The target was the tail fiber protein from Troedvirus.

Target sequence: MPLIEETYQMSNAHKFNISLEATVVTAQTAVDQLTVARAAVKVAATTKAGLAKMEGLRGDKKYLNDLFRSDKSNEEVIVQILRNGLRQVIGELAGEASDSEQTVRFGNISVKVRE

Starting binder: MSPADRAAVEQLIRILEAYLAAQSSPSRFLSPIVRWGLTWAALAALEEASPDDREAMRDLAEEILEEGGFDPEEVREALDEIFGAADDDDDDDD

The predicted pose of the binder on its target:
């Protein structure tokens, strides 16, 4: 006779590795708009008032400001924006896929540039 | 209005034109980021002008953009975004 007096909640966890490839095509008009915005932010960084406001930035706003002001090409900047955006969109699918009977969680979502 | 404040209004108008163009962009990932960057550039332009003139600068920019053919509701929304951000940043308590 088994002596398990308290039935432990069994974990019915199912673990997967998911891999997909994505292609994002950016219209030239969107690239041109990024060019204009980066130029404007770089000009703002040449003034004392602009620098003071930028030094107050925190978190994602600081990251984006630093990215705009960097020496990175528009292509490199777009790739970083897309990597973060894709991570966010994919992460949101976990909530959409979950319900009262099944919880979906994603671990670290890796978005890497492919050749 | 002083020559410095007039130059600031002209810069603000150019930034707002770019903002409105980005606002009509369907890009899910880039348009919000572009608009955010342009908001910062607009805030810097406002800091170049007298704080006492900000309300007059807003009114003038709104008039010029509407006369230039931009949709009045879009212009108002863009101005609300930019001037609202200026109020938040200027009033930040820490």
């Amino acid at each position: 006779m088994p002596l398990i007096e308290e039935t432990y909640q069994m974990s019915n966890a199912h673990k997967f590795n998911i891999s997909l490839e994505a292609t994002v095509v950016t219209a030239q008009t969107a690239v041109d708009q990024l060019t204009v915005a980066r130029a404007a932010v770089k000009v703002a960084a040449t003034t004392k008032a602009g620098l003071a406001k930028m030094e107050g930035l925190r978190g994602d706003k600081k990251y984006l400001n630093d990215l705009f002001r960097s020496d990175k090409s528009n292509e490199e900047v777009i790739v970083q924006i897309l990597r973060n955006g894709l991570r966010q969109v994919i992460g949101e699918l976990a909530g959409e896929a979950s319900d009262s009977e099944q919880t979906v969680r994603f671990g670290n979502i890796s978005v890497k540039v492919r050749e | 209005m002083s020559p410095a404040d007039r130059a600031a209004v002209e810069q603000l108008i150019r930034i707002l034109e770019a903002y409105l163009a980005a606002q009509s962009s369907p890009s899910r990932f880039l348009s919000p980021i572009v608009r955010w960057g342009l908001t910062w550039a607009a805030l810097a332009a406002l800091e170049e002008a007298s704080p006492d003139d900000r309300e007059a600068m807003r009114d003038l920019a709104e008039e010029i953009l509407e006369e230039g053919g931009f949709d009045p509701e879009e212009v108002r929304e863009a101005l609300d975004e930019i001037f609202g951000a200026a109020d938040d940043d200027d009033d930040d308590d820490d």

All structures and binding outcomes here were computed, with no experimental measurement behind them.

## Variant 1

The variant combining p.Ile33Ala, p.Val34Ile, p.Glu48Gln and p.Asp88Arg was predicted to associate more readily than the starting binder and became the running best. Ala33 kept the target's Leu64 and Ile81 but gave up Phe68, while Ile34 lay against target Gln33, Leu34 and Ala37, as valine had. Gln48 loosened its contact with target Thr47, and position 88 still had no steady partner. Trimming one hydrophobic side chain and enlarging its neighbour may have improved the fit, though no replacement was isolated.

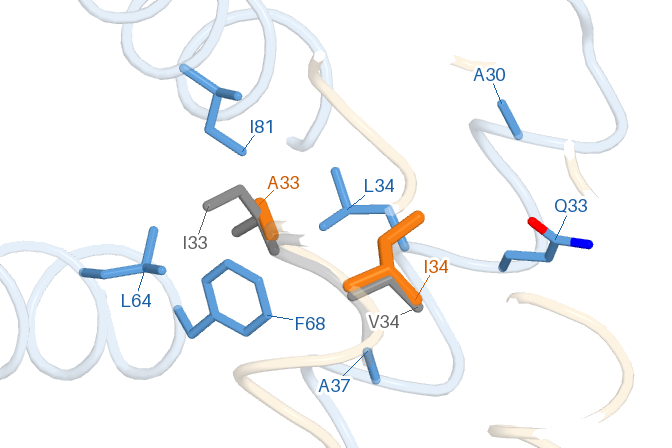
Binder replacements p.Val34Ile and p.Ile33Ala (old side chains gray, new orange) beside target Gln33, Leu34, Ala37, Leu64, Phe68 and Ile81 (blue). The close-ups each come from a single predicted structure, whose polar contacts are dashed; some don't hold up in repeat predictions, and the text doesn't count them.

## Variant 2

Bearing p.Phe29Val and p.Ala44Val, the binder was predicted to bind far less strongly than the running best. Phe29 had covered the target's Leu82, Gly85, Leu86 and Val89. Valine touched Ile81 but lost Leu86 and Val89, probably for lack of reach. Binder Val44 still met target Ala44.

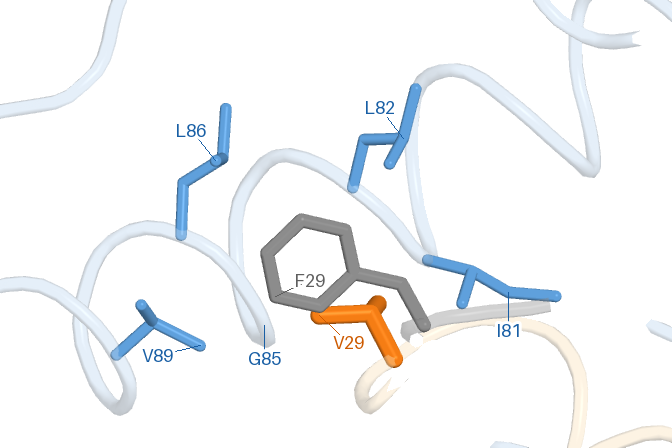
Replacement p.Phe29Val against target Ile81, Leu82, Gly85, Leu86 and Val89.

## Variant 3

For p.Ala21Gly with p.Ala44Leu, the computed result was a large loss relative to the running best. The backbone hydrogen bond from binder residue 21 to target Gln33 disappeared, perhaps because glycine loosened the helix. Leu44 gained no partner beyond target Ala44 for its extra bulk.

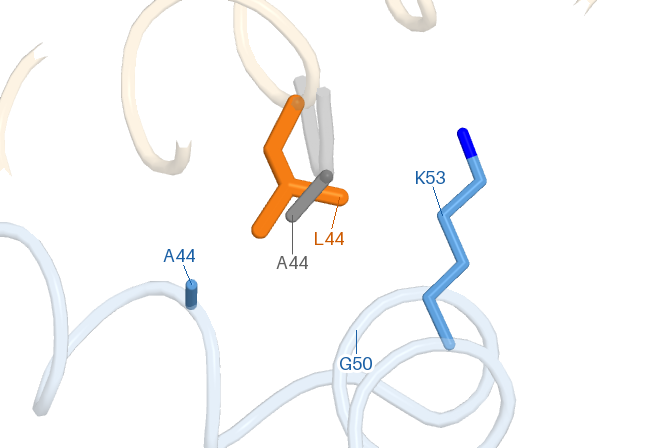
Replacement p.Ala44Leu near target Ala44, Gly50 and Lys53.

## Variant 4

The p.Ala21Thr, p.Ala33Leu variant was expected to associate less readily than the running best. Threonine, also a poorer helix former than alanine, likewise lost the bond to target Gln33. Leu33 reached only the target residues alanine already touched, Leu64 and Ile81, and binder Phe29 lost target Leu86.

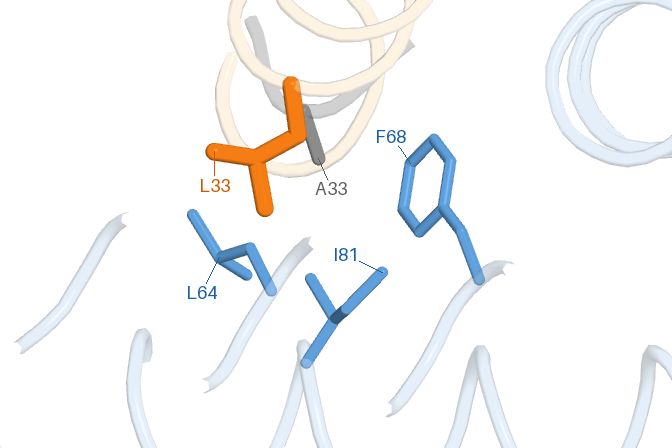
Replacement p.Ala33Leu among target Leu64, Phe68 and Ile81.

## Variant 5

With p.Ala21Gly and p.Ala41Leu, the binder had weaker predicted binding than the running best. The bond to target Gln33 went again, and Leu41 kept target Ala40 but lost Val41. Binder Ala33 and Trp36 picked up target Phe68 while binder Ile34 and Leu38 left target Ala37, suggesting that the helix had shifted.

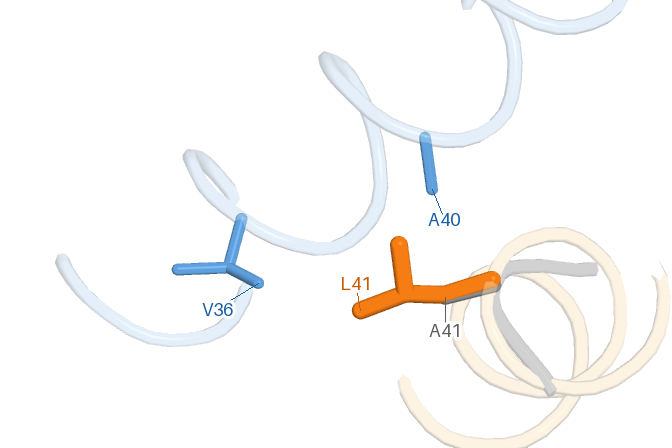
Replacement p.Ala41Leu near target Val36 and Ala40, with the old binder laid onto the new pose.

## Variant 6

Modelling p.Phe29Tyr with p.Ala41Val gave a large loss in binding against the running best. No reliable binding arrangement emerged. A hydroxyl might have suited Phe29's nonpolar patch poorly, or a branched valine might have crowded target Ala40 and Val41.

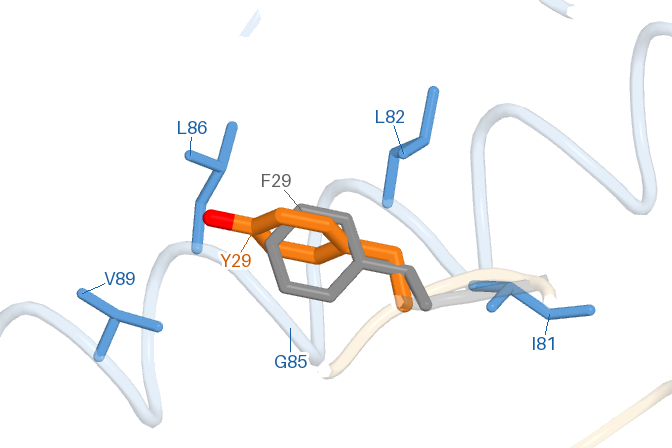
Replacement p.Phe29Tyr with target Ile81, Leu82, Gly85, Leu86 and Val89.

## Variant 7

The p.Asp90Glu variant was predicted to associate about as readily as the running best and was not kept. Asp90 had only grazed target Lys53, and glutamate preserved the charge without finding a lasting partner.

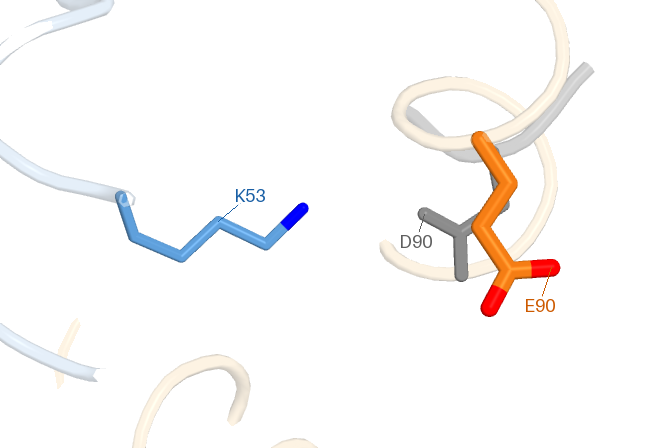
Replacement p.Asp90Glu with target Lys53.

## Variant 8

Carrying p.Gln11Val and p.Ala33Trp, the binder was expected to bind far less strongly than the running best. The complex could not be modelled with confidence. Gln11 had only brushed target Val43, so the likelier cause was tryptophan's bulk where alanine had fitted against target Leu64 and Ile81.

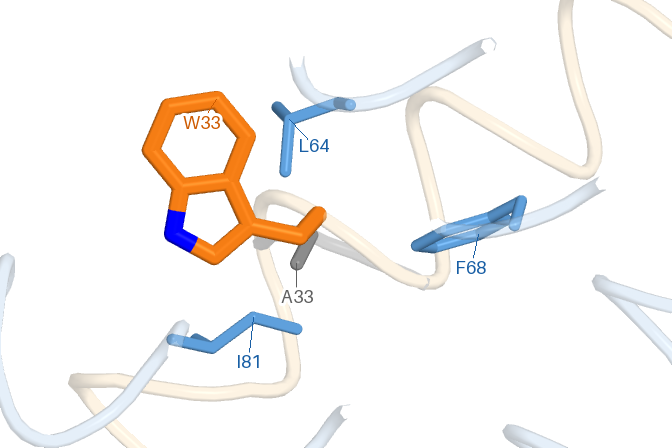
Replacement p.Ala33Trp with target Leu64, Phe68 and Ile81.

## Variant 9

For p.Arg28Leu with p.Phe29Leu, the prediction was a loss relative to the running best. Leu28 touched target Val89 as arginine had, but Leu29 no longer reached it, holding only Leu82, Gly85 and Leu86. Nearby contacts rearranged, with binder Ala21 losing its bond to target Gln33 and binder Leu30 leaving target Ile78. Leucine seemed an incomplete substitute for the ring.

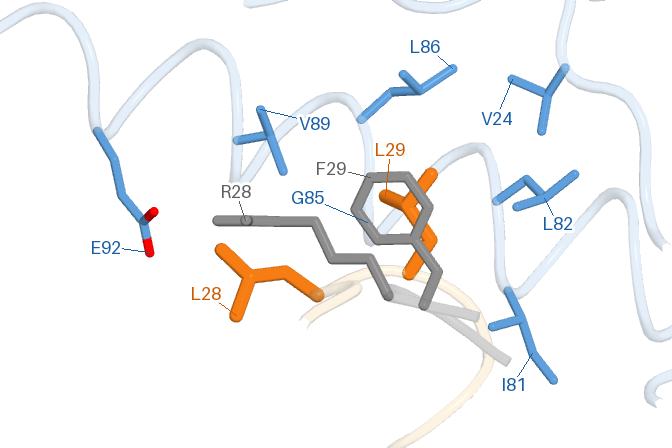
Replacements p.Phe29Leu and p.Arg28Leu near target Leu82, Gly85, Leu86, Val89 and Glu92.

## Variant 10

The variant with p.Tyr19Lys, p.Ile34Val, p.Trp40Leu and p.Ala78Leu was computed to associate far less readily than the running best. Its placement was uncertain. Valine had been accommodated at 34 in the starting binder, so suspicion fell more on losing Trp40's broad contact with target Lys53, Met54 and Leu57. Binder Tyr19 and Ala78 had no steady target partners, but replacing them could have disturbed the fold.

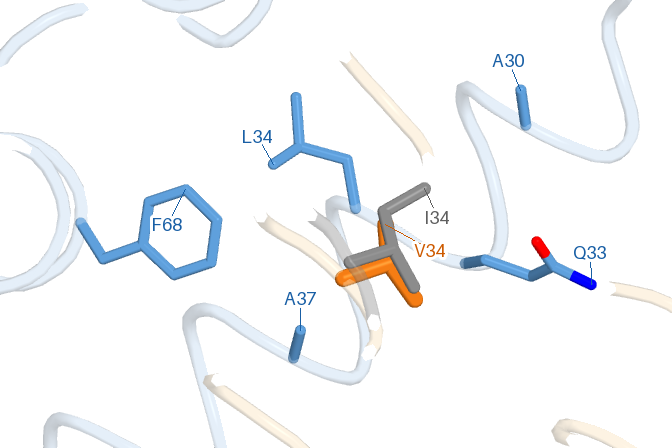
Replacement p.Ile34Val with target Ala30, Gln33, Leu34, Ala37 and Phe68.

## Variant 11

Bearing p.Gly37Ala alone, the binder was predicted to bind more strongly and became the running best. Glycine had hardly reached target Val41 and Phe68, whereas the new methyl group rested against the Phe68 ring. It probably filled a small hydrophobic gap and may also have steadied the helix.

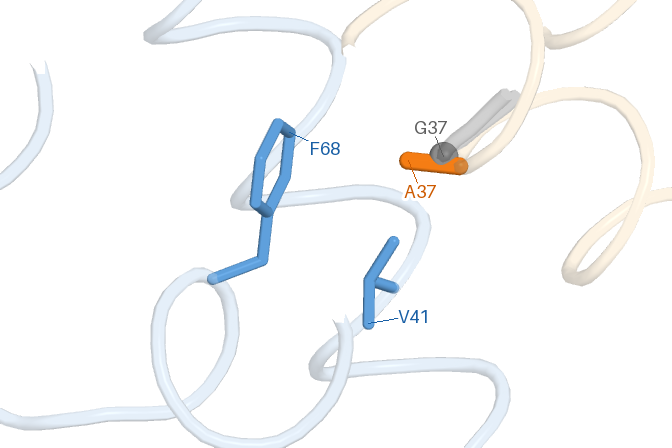
Replacement p.Gly37Ala beside target Val41 and Phe68.

## Variant 12

For p.Phe29Met, p.Leu30Ile, p.Leu38His and p.Glu47Ala together, the computed result was a large loss against the running best. No dependable complex was obtained. The replacements removed the Phe29 ring, reshaped the side chain facing target Ile78 and Ile81, made the partner of target Ala37 polar, and eliminated the acid paired with target Lys53. Their effects could not be separated.

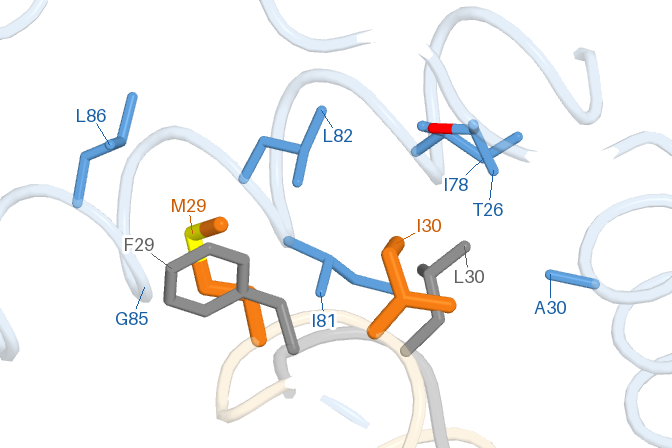
Replacements p.Phe29Met and p.Leu30Ile with target Ile78, Ile81, Leu82, Gly85 and Leu86.

## Variant 13

The p.Ala85Glu, p.Asp89Gln variant was predicted to associate more readily and took over as the running best. Position 85 had no steady target contact before or after, and Gln89 only skimmed target Lys53, with which Asp89 had formed a salt bridge. These contacts did not explain the gain.

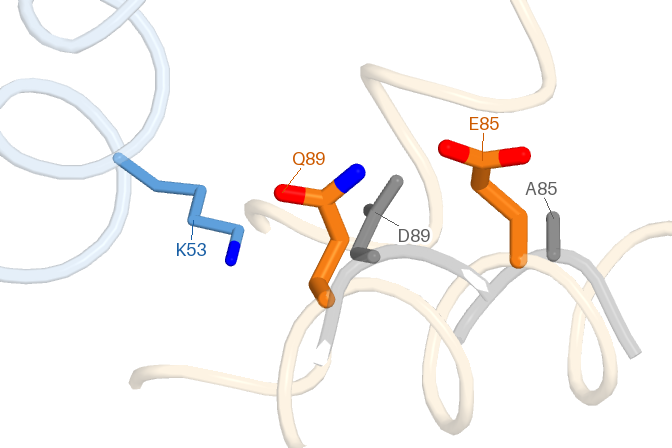
Replacements p.Asp89Gln and p.Ala85Glu with target Lys53.

## Variant 14

With p.Arg28Asn and p.Ile34Tyr, the binder was expected to bind far less strongly than the running best. Its position on the target was unresolved. Asparagine could not reproduce Arg28's salt bridge with target Glu92, and tyrosine may have been too large for Ile34's place among target Gln33, Leu34, Ala37 and Phe68.

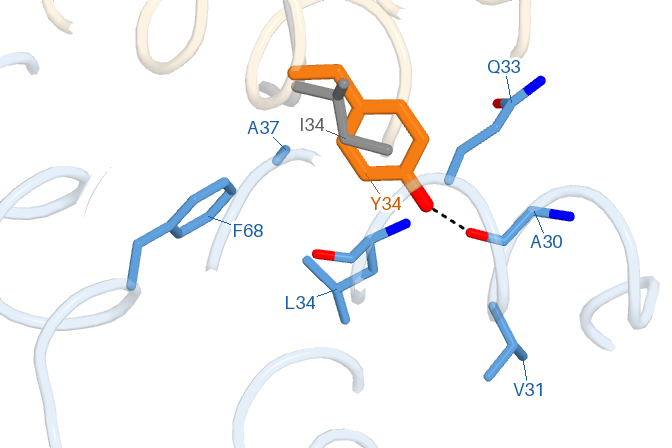
Replacement p.Ile34Tyr with target Gln33, Leu34, Ala37 and Phe68.

## Variant 15

Combining p.Trp40Leu, p.Ala44Phe, p.Ala45Ser and p.Glu47Arg gave a large predicted loss relative to the running best. Leu40 kept target Met54 but lost Leu57 and the tryptophan's hydrogen bond to the Lys53 backbone. Arg47 broke the salt bridge with that lysine, putting like charges in its place. Phe44 spread over target Ala44, Ala49, Gly50 and Lys53 but left Met54, and Ser45 had no steady contact. The wider packing apparently could not offset these losses.

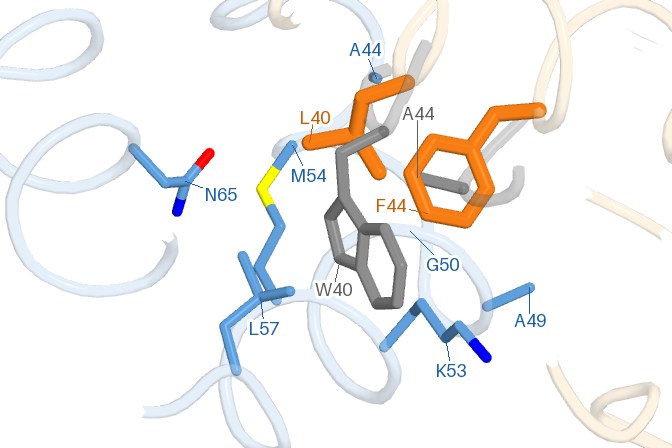
Replacements p.Ala44Phe and p.Trp40Leu near target Ala44, Ala49, Gly50, Lys53, Met54 and Leu57.

## Variant 16

The variant with p.Gln11Lys, p.Leu30Ala, p.Ala41Trp and p.Ala44Ser was modelled as associating far less readily than the running best. It had no trustworthy docked structure. Ala30 probably fell short of target Ile78 and Ile81, and Trp41 may have collided with target Val41. Lys11 brought charge to the contact with target Val43, and Ser44 a hydroxyl to that with Gly50 and Met54.

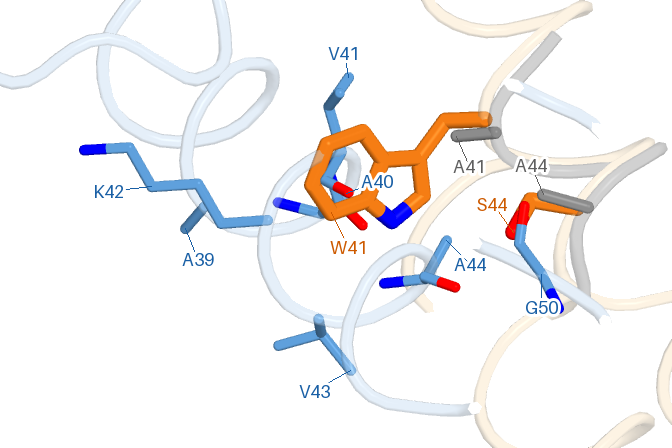
Replacements p.Ala41Trp and p.Ala44Ser near target Ala40, Val41, Ala44 and Gly50, with the variant laid onto the earlier design's pose.

## The resulting design

Variant 13 was the best overall, with a confidently modelled interface and far better predicted binding than the start. It carried p.Ile33Ala, p.Val34Ile, p.Gly37Ala, p.Glu48Gln, p.Ala85Glu, p.Asp88Arg and p.Asp89Gln.

Final binder: MSPADRAAVEQLIRILEAYLAAQSSPSRFLSPAIRWALTWAALAALEQASPDDREAMRDLAEEILEEGGFDPEEVREALDEIFGEADRQDDDDD

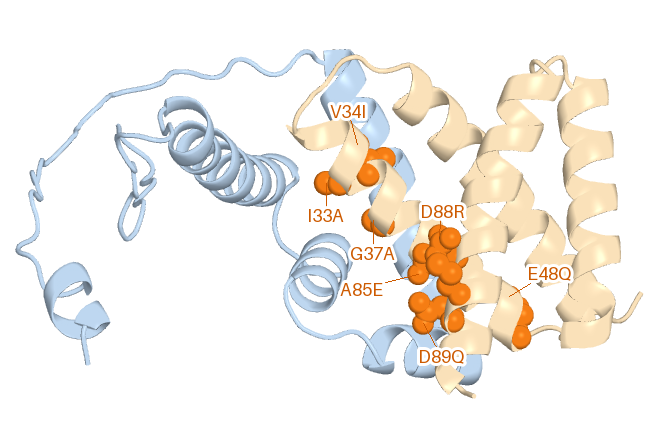
The whole final complex, target pale blue and binder pale orange, with side chains that differ from the start as orange spheres.

The predictions favored a binder whose second helix laid a mostly hydrophobic face along the target's helices. Its larger side chains were Phe29 on the target's Leu82 to Val89 patch, Leu30 on Ile78 and Ile81, Ile34 beside Leu34 and Phe68, and Trp40 on Met54 and Leu57. Binder Trp36 and Leu38 added contacts with target Lys61 and Ala37. Between these, alanine was favored at binder positions 33, 37, 41 and 44, with only the gain at 37 isolated.

The favored designs also kept polar links from binder Arg28 to target Glu92, from the Ala21 backbone to target Gln33, and from Trp40 and Glu47 to target Lys53. Replacing Phe29, Trp40 or Glu47, putting glycine or threonine at 21, or enlarging the alanines at 33, 41 and 44 always accompanied weaker predicted binding. Those changes all came in combinations, so the predictions argued against them without fixing the cost of each.